# Editing a minibinder against a CENP-V/GFA domain-containing protein

The target is a CENP-V/GFA domain-containing protein from Pseudomonadota.

Target sequence: MQGECLCGTVKLQIETNHHVAACHCAMCRQWAGGAFFALETHEKPRISGFENITHYRSSEWAERAFCQKCGTHLYYHLVDSSMYEISAGLFQHEKNLKLTLQIFTDKKAEYCDLATKTETLTEQQVLEKFGSNLI

Starting binder: GEEFRRLARQAVELLLQGDPKNIHEVFRIIRQARRLAKKGDPEQTRTIHVLIIAATELKRKANQ

The two are predicted to dock like this:
Amino acid sequence: MQGECLCGTVKLQIETNHHVAACHCAMCRQWAGGAFFALETHEKPRISGFENITHYRSSEWAERAFCQKCGTHLYYHLVDSSMYEISAGLFQHEKNLKLTLQIFTDKKAEYCDLATKTETLTEQQVLEKFGSNLI
Amino acid sequence: GEEFRRLARQAVELLLQGDPKNIHEVFRIIRQARRLAKKGDPEQTRTIHVLIIAATELKRKANQ
């Protein structure tokens, strides 16, 4: 599936994933201007116009990327891994995207209630589900 | 695996305490867990990712 930034300079091709997750953590809200609606991938996206991407190294472990020409926010990348959280908004021609999960819902802004019924996980539930790495 | 899971559980336990004094210890454990993580393993990578998010949230809370 293919997506692009607002000006079209950056294009991304990823493996098909129709499951959108919304992250309500404070960092995502600060960066995205609301919940960050993303598609999780474990393969590096194929990128056209990569030289027009600015990467902000937000921590020792992570970077956030945007188009330097139009400012469109592209993805979160866990550095030294193939894990990307890619903005779902880049895929304007994709018709099968479905919001299926919200995480860090205890950090959600009071002004933001999503109408779609989904699985929801608080920070504690995220840690219990994904942080324990079950046997 | 077994050592990775032990470190991940240890980090989770510290994070669930919610005590900002644990921030440096939590990140130390995350670095150790990342060194043990199998490269390209989606489950271990997601575990590292969620630990980092929670640790960063705790750090930001401490700076309020």
């Amino acid at each position: 599936m293919q997506g692009e930034c607002l000006c079209g300079t950056v294009k991304l091709q990823i493996e098909t994933n129709h499951h959108v997750a919304a992250c309500h953590c404070a960092m995502c809200r600060q960066w995205a201007g609301g919940a960050f609606f993303a598609l999780e991938t474990h393969e590096k996206p194929r990128i056209s116009g990569f030289e027009n991407i600015t990467h902000y190294r937000s921590s020792e472990w992570a970077e956030r990327a945007f188009c330097q020409k139009c400012g469109t926010h592209l993805y979160y990348h866990l550095v030294d891994s193939s894990m990307y959280e890619i903005s779902a908004g880049l895929f304007q021609h994709e018709k099968n995207l479905k919001l299926t999960l919200q995480i860090f819902t205890d950090k959600k802004a009071e002004y933001c209630d999503l109408a779609t019924k989904t699985e929801t996980l608080t920070e504690q539930q995220v840690l219990e589900k994904f942080g324990s790495n079950l046997i | 695996g077994e050592e990775f899971r032990r470190l991940a559980r240890q980090a989770v336990e510290l994070l669930l305490q919610g005590d900002p004094k644990n921030i440096h210890e939590v990140f130390r454990i995350i670095r150790q867990a990342r060194r043990l993580a199998k490269k390209g393993d989606p489950e271990q990578t997601r575990t590292i990712h969620v630990l980092i998010i929670a640790a960063t949230e705790l750090k930001r809370k401490a700076n309020q």

All structures and binding effects here are computed, not measured, and may be mistaken.

## L15M/L16Q/V50I

Problem: Is editing the binder with L15M/L16Q/V50I a predicted upgrade?

Solution: No, a large downgrade. In binder helix 1, both leucines rest against target L127; M15 only grazes it, and polar Q16 keeps just target Q124. In helix 3, I50 adds contact with target L127. Losing the leucines' hydrophobic cover may outweigh that gain. The starting design remains the running best.

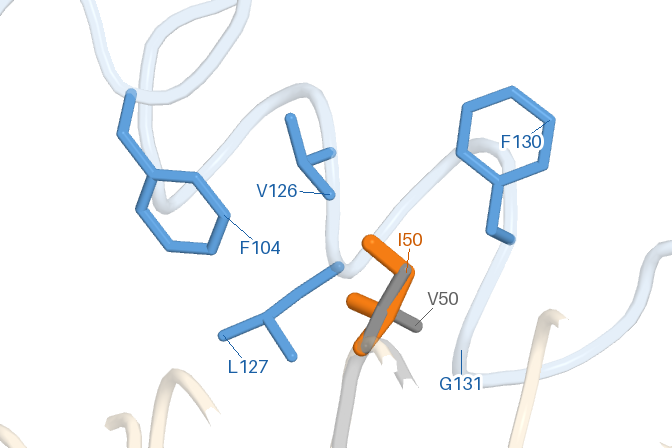
V50I beside target V126, L127 and F130, with the old side chain gray, the new one orange and target residues blue. Throughout, dashed lines are the polar contacts of just the one model drawn; the text goes by what most predictions agree on, which may be fewer bonds.

## V50G/I53Q

Problem: Describe the predicted binding consequence of V50G/I53Q.

Solution: Decline, and a steep one. Glycine removes the helix 3 side chain lying against target V126 and F130, while Q53 keeps target F104 but leaves C25. Binder T47 also loses its hydrogen bond to the target backbone. This nonpolar patch probably needs hydrophobic bulk.

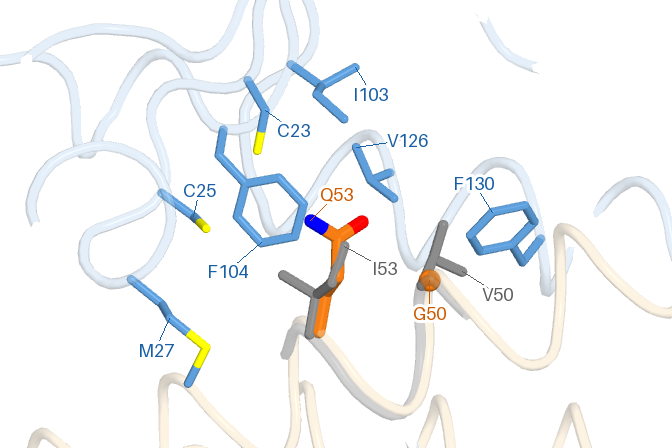
V50G and I53Q with target C25, F104, V126 and F130.

## V12I/L16I/T45V

Problem: V12I/L16I/T45V and the running best are predicted to bind about equally. True or false?

Solution: False; the candidate is predicted to bind worse. Binder I12 in helix 1 and V45 in helix 3 keep their predecessors' partners, but I16 loses target L127. Isoleucine branches nearer the backbone than leucine, so shape may matter alongside hydrophobicity.

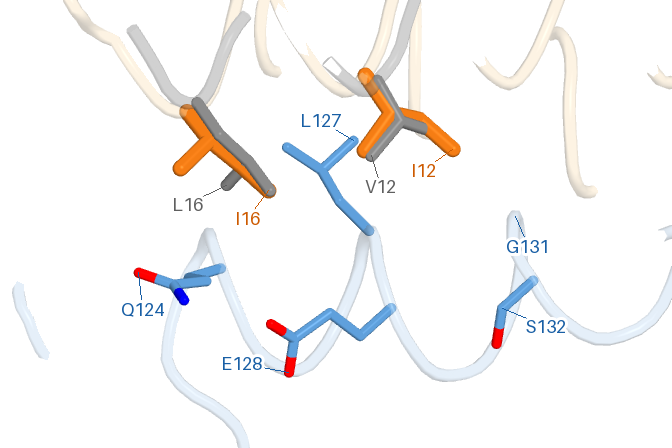
V12I and L16I near target Q124, L127 and G131.

## F4L/R5W/E57Y

Problem: Does F4L/R5W/E57Y improve or worsen predicted binding?

Solution: It worsens it greatly. In helix 3, Y57 meets target A26 and K107 but lacks glutamate's hydrogen bond to the A26 backbone. In helix 1, W5 settles against target N133. Position 4 has no lasting target contact either way, so any effect there might act through the binder's fold.

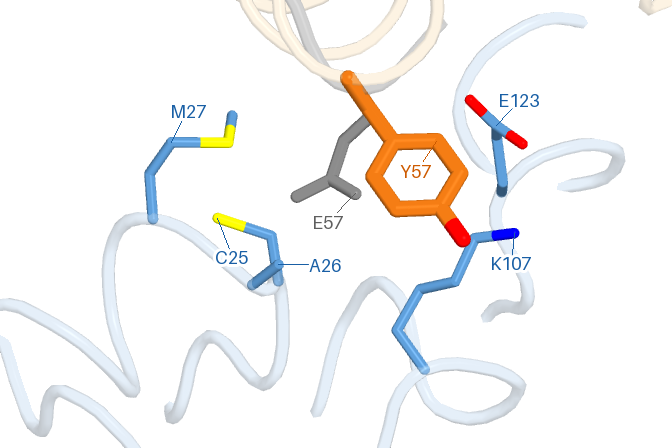
E57Y with target A26, K107 and E123.

## F4T/L16T

Problem: Is F4T/L16T a predicted improvement over the running best?

Solution: No, a step backward. Binder T16 hydrogen-bonds to target Q124 but no longer reaches L127, and position 4 stays off the interface. The polar bond may be a poor trade for leucine's packing, though F4T could contribute.

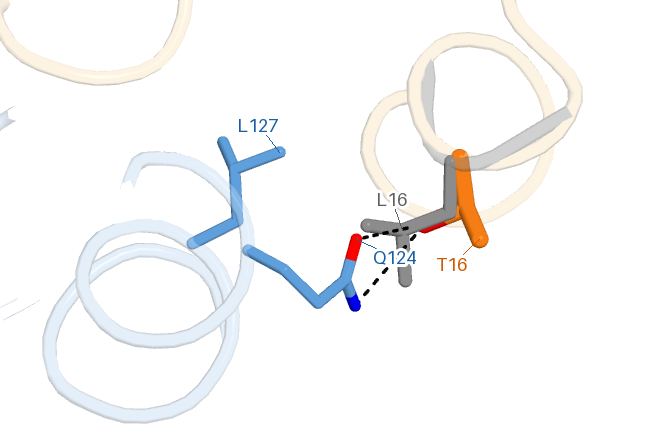
L16T beside target Q124 and L127.

## L16I/T47Y

Problem: Is L16I/T47Y expected to be an upgrade?

Solution: No, a downgrade. Binder I16 again lets go of target L127. In helix 3, Y47 lies against target F130 and L134, giving up threonine's hydrogen bond to the F130 backbone and its contact with G131. Either edit could be responsible.

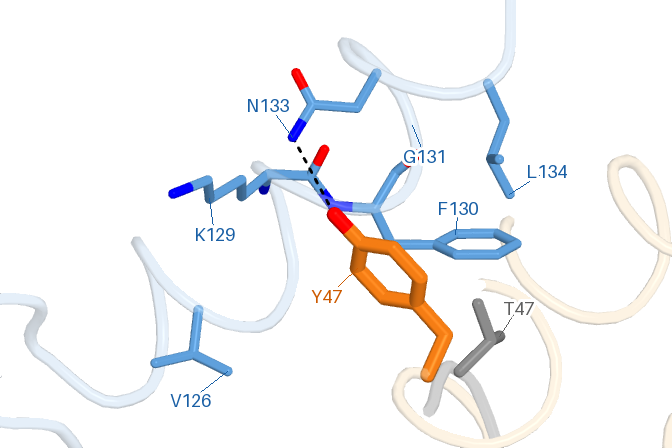
T47Y near target F130, G131 and L134.

## L15F/R34Q

Problem: What does L15F/R34Q mean for predicted binding?

Solution: Decline. Binder F15 keeps target L127 and adds E123, but binder L16 loses its hold on L127, perhaps crowded by the ring. In helix 2, Q34 replaces arginine's packing against target W61 with a hydrogen bond.

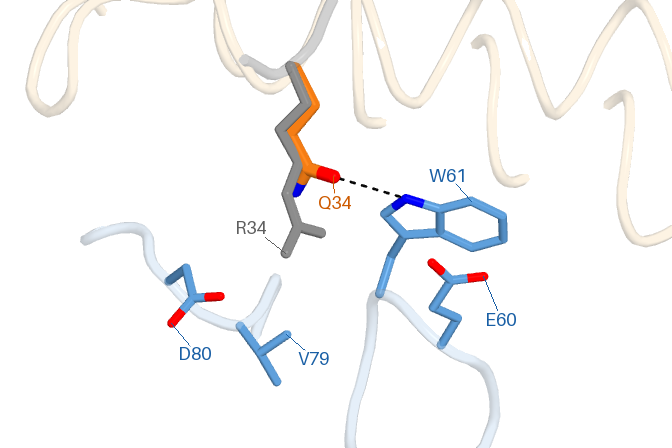
R34Q with target E60, W61 and V79.

## V12W/A54R

Problem: V12W/A54R roughly matches the running best in predicted binding. True or false?

Solution: False; its predicted binding is far worse. Binder V12 and, in helix 3, A54 both sit against target L127. Much larger side chains plausibly cannot fit there, but the candidate yields no reliable bound structure to check.

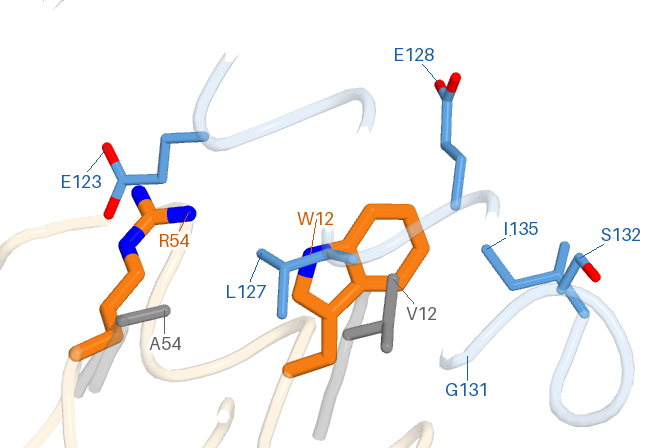
V12W and A54R with target E123, L127 and G131.

## R34K/H49Y

Problem: Can you tell whether R34K/H49Y improves or worsens predicted binding?

Solution: It improves it. Binder K34 retains target W61, adds L78 and hydrogen-bonds to the V79 backbone. In helix 3, Y49 gives up histidine's hydrogen bond to target Y76 but spreads across Y76, M83 and now E85. Broader ring packing and the backbone bond may both help. This candidate becomes the running best.

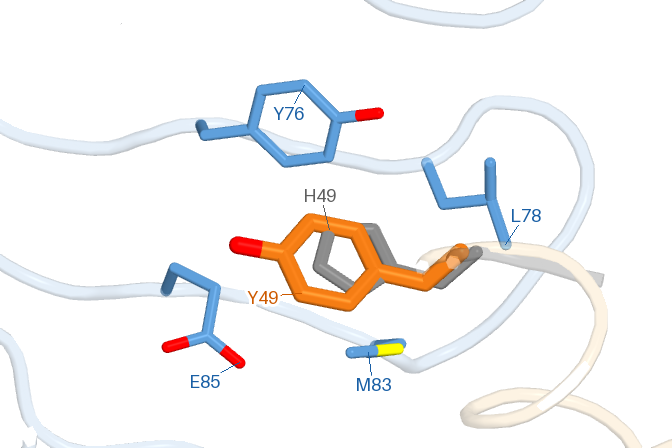
H49Y among target Y76, L78, M83 and E85.

## E43L/E57R

Problem: Is E43L/E57R expected to improve on the running best?

Solution: No, it is a step backward. Binder R57 forms a salt bridge with target E123, but loses the bond to the A26 backbone and brings positive charge near target K107, a likely penalty. Position 43, in helix 3, only brushes target L134 either way.

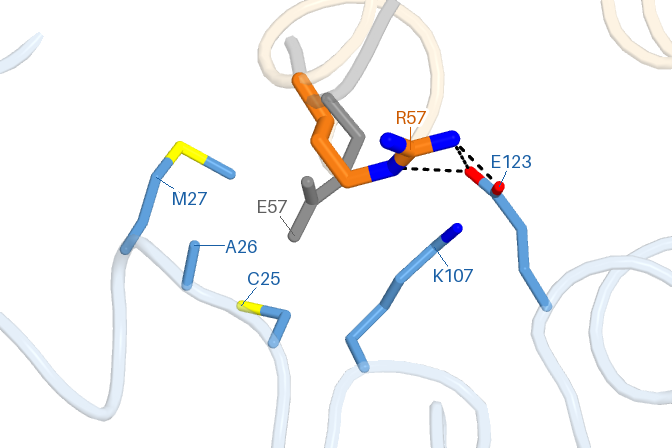
E57R near target A26, K107 and E123.

## A8S/A54S/E57D

Problem: Is A8S/A54S/E57D a predicted upgrade?

Solution: Yes, an upgrade. The serines add hydrogen bonds that alanine's side chain cannot: S8, in helix 1, to the target G131 backbone, and S54 to target E123. D57 trades the bond to target A26 for a salt bridge with K107, although it sits near the negative E123. Small polar groups seem to suit these sites, but their contributions are not separated. All three join the running best.

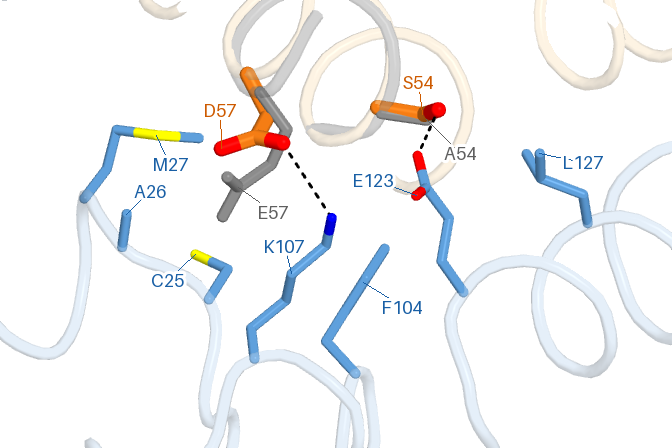
A54S and E57D with target K107, E123 and L127.

## E43A/T45Q

Problem: Describe the predicted binding consequence of E43A/T45Q.

Solution: None. Binder position 43 has no stable target partner before or after. Q45 keeps target M83 and also reaches L78 and S81, so the contacts suggest a gain that does not appear. Neither edit is kept.

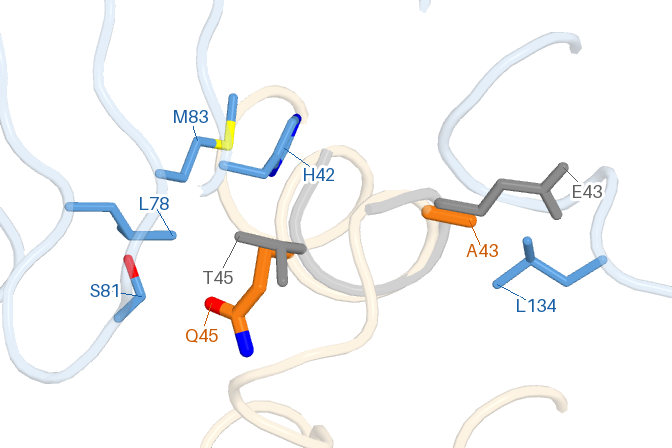
E43A and T45Q with target L78, S81, M83 and L134.

## S8E/R31M

Problem: S8E/R31M and the running best are expected to bind about equally. True or false?

Solution: False; the candidate is expected to bind worse. In helix 2, M31 loses arginine's salt bridge to target E60 and most of its contact with W61. Binder E8 shifts its hydrogen bond from the backbone of target G131 to that of S132. Losing the arginine is a plausible, unproven cause.

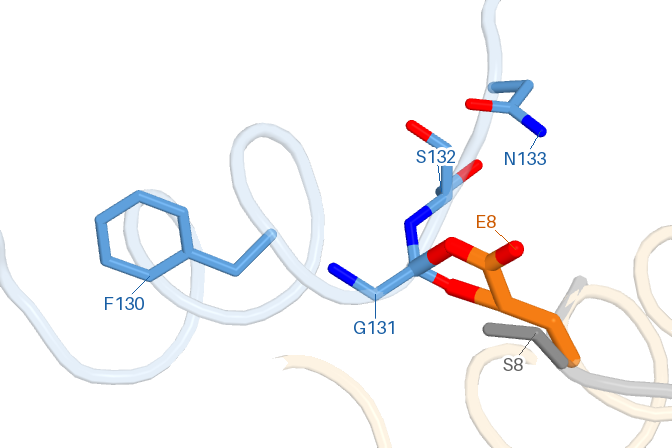
S8E beside target G131 and S132.

## F27E/I52V

Problem: Does F27E/I52V improve or worsen predicted binding?

Solution: Neither; it looks neutral. In helix 2, E27 abandons phenylalanine's contact with target W61 and approaches the like-charged E60. In helix 3, V52 still touches target W61, which may help explain the tolerance. The running best is unchanged.

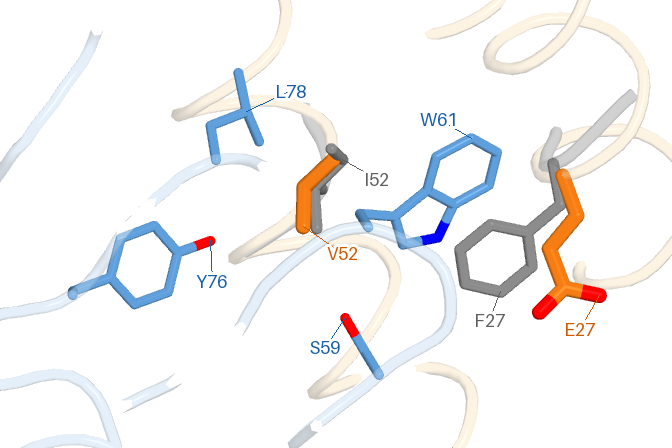
F27E and I52V around target W61.

## Y49R/V50Y

Problem: Is Y49R/V50Y a predicted improvement over the running best?

Solution: No, it is on par. Binder R49 preserves tyrosine's partners and adds a salt bridge to target E85. Y50 extends beyond target V126 and F130 to I103 and F104. The contacts do not explain the absence of a gain, and the edits are dropped.

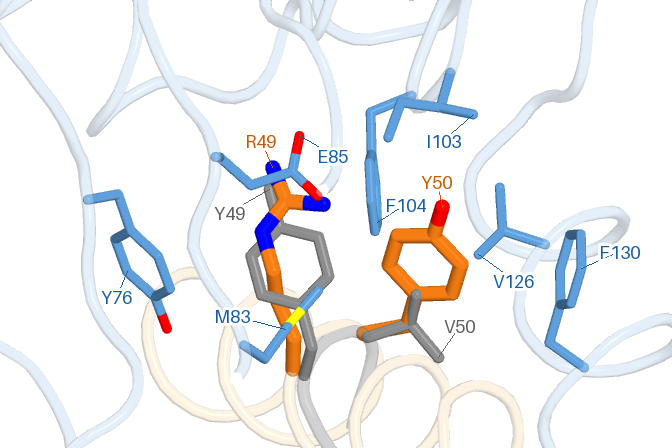
Y49R and V50Y with target Y76, E85, F104 and F130.

## K34M/I52H/D57E

Problem: Is K34M/I52H/D57E expected to be an upgrade?

Solution: No, a downgrade. Binder M34 touches target L78 but loses W61 and the V79 backbone bond. E57 regains the bond to target A26 while losing the K107 salt bridge. H52 adds hydrogen bonds to target S59 and Y76, apparently too little to compensate.

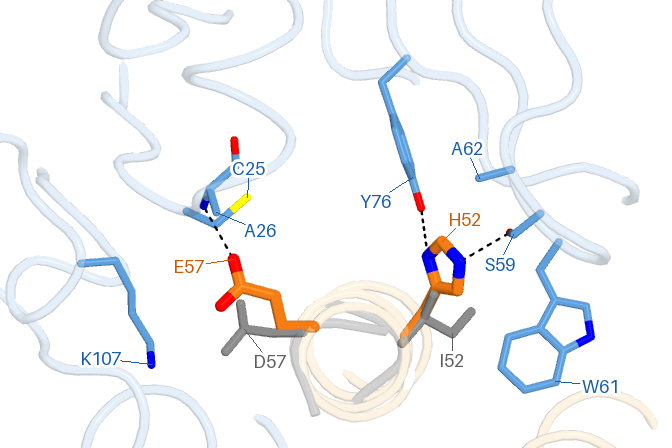
I52H and D57E with target A26, S59, Y76 and K107.

## What this target wants from a binder

The overall best design carries A8S/R34K/H49Y/A54S/E57D. It is predicted to bind far better than the start, with a confidently modelled interface.

Final binder: GEEFRRLSRQAVELLLQGDPKNIHEVFRIIRQAKRLAKKGDPEQTRTIYVLIISATDLKRKANQ

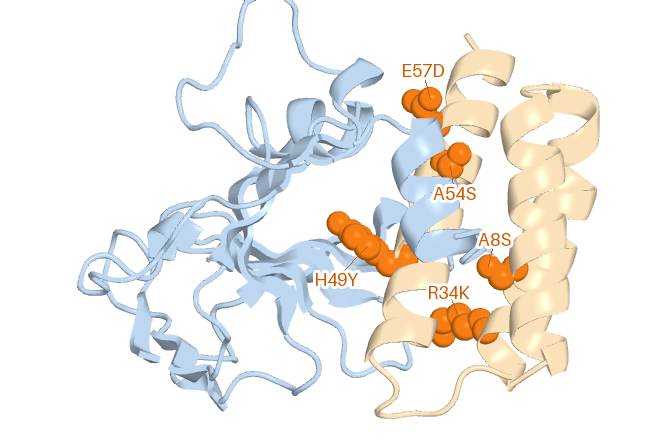
The final complex, with the target pale blue, the binder pale orange and side chains changed from the start as orange spheres.

The predictions favor a closely fitted hydrophobic patch: binder V12, L15 and L16 around target L127, V50 against target V126 and F130, and I53 against target C25 and F104. Binder position 49 suits a large side chain spanning target Y76, M83 and E85. Tyrosine serves, as does arginine when paired with Y50.

Around that patch, they favor small hydroxyl side chains at binder positions 8, 47 and 54, lysine at 34 reaching the target V79 backbone, and complementary charges: binder R31, R46 and D57 opposite target E60, E40 and K107, respectively. R46 is never varied, so only its contacts support it.

The predictions argue against replacing binder L16, adding great bulk at 12 and 54, stripping hydrophobic side chains from 50 and 53, or removing the charges at 31 and 57. Because every candidate combines edits, these preferences for individual positions remain inferences.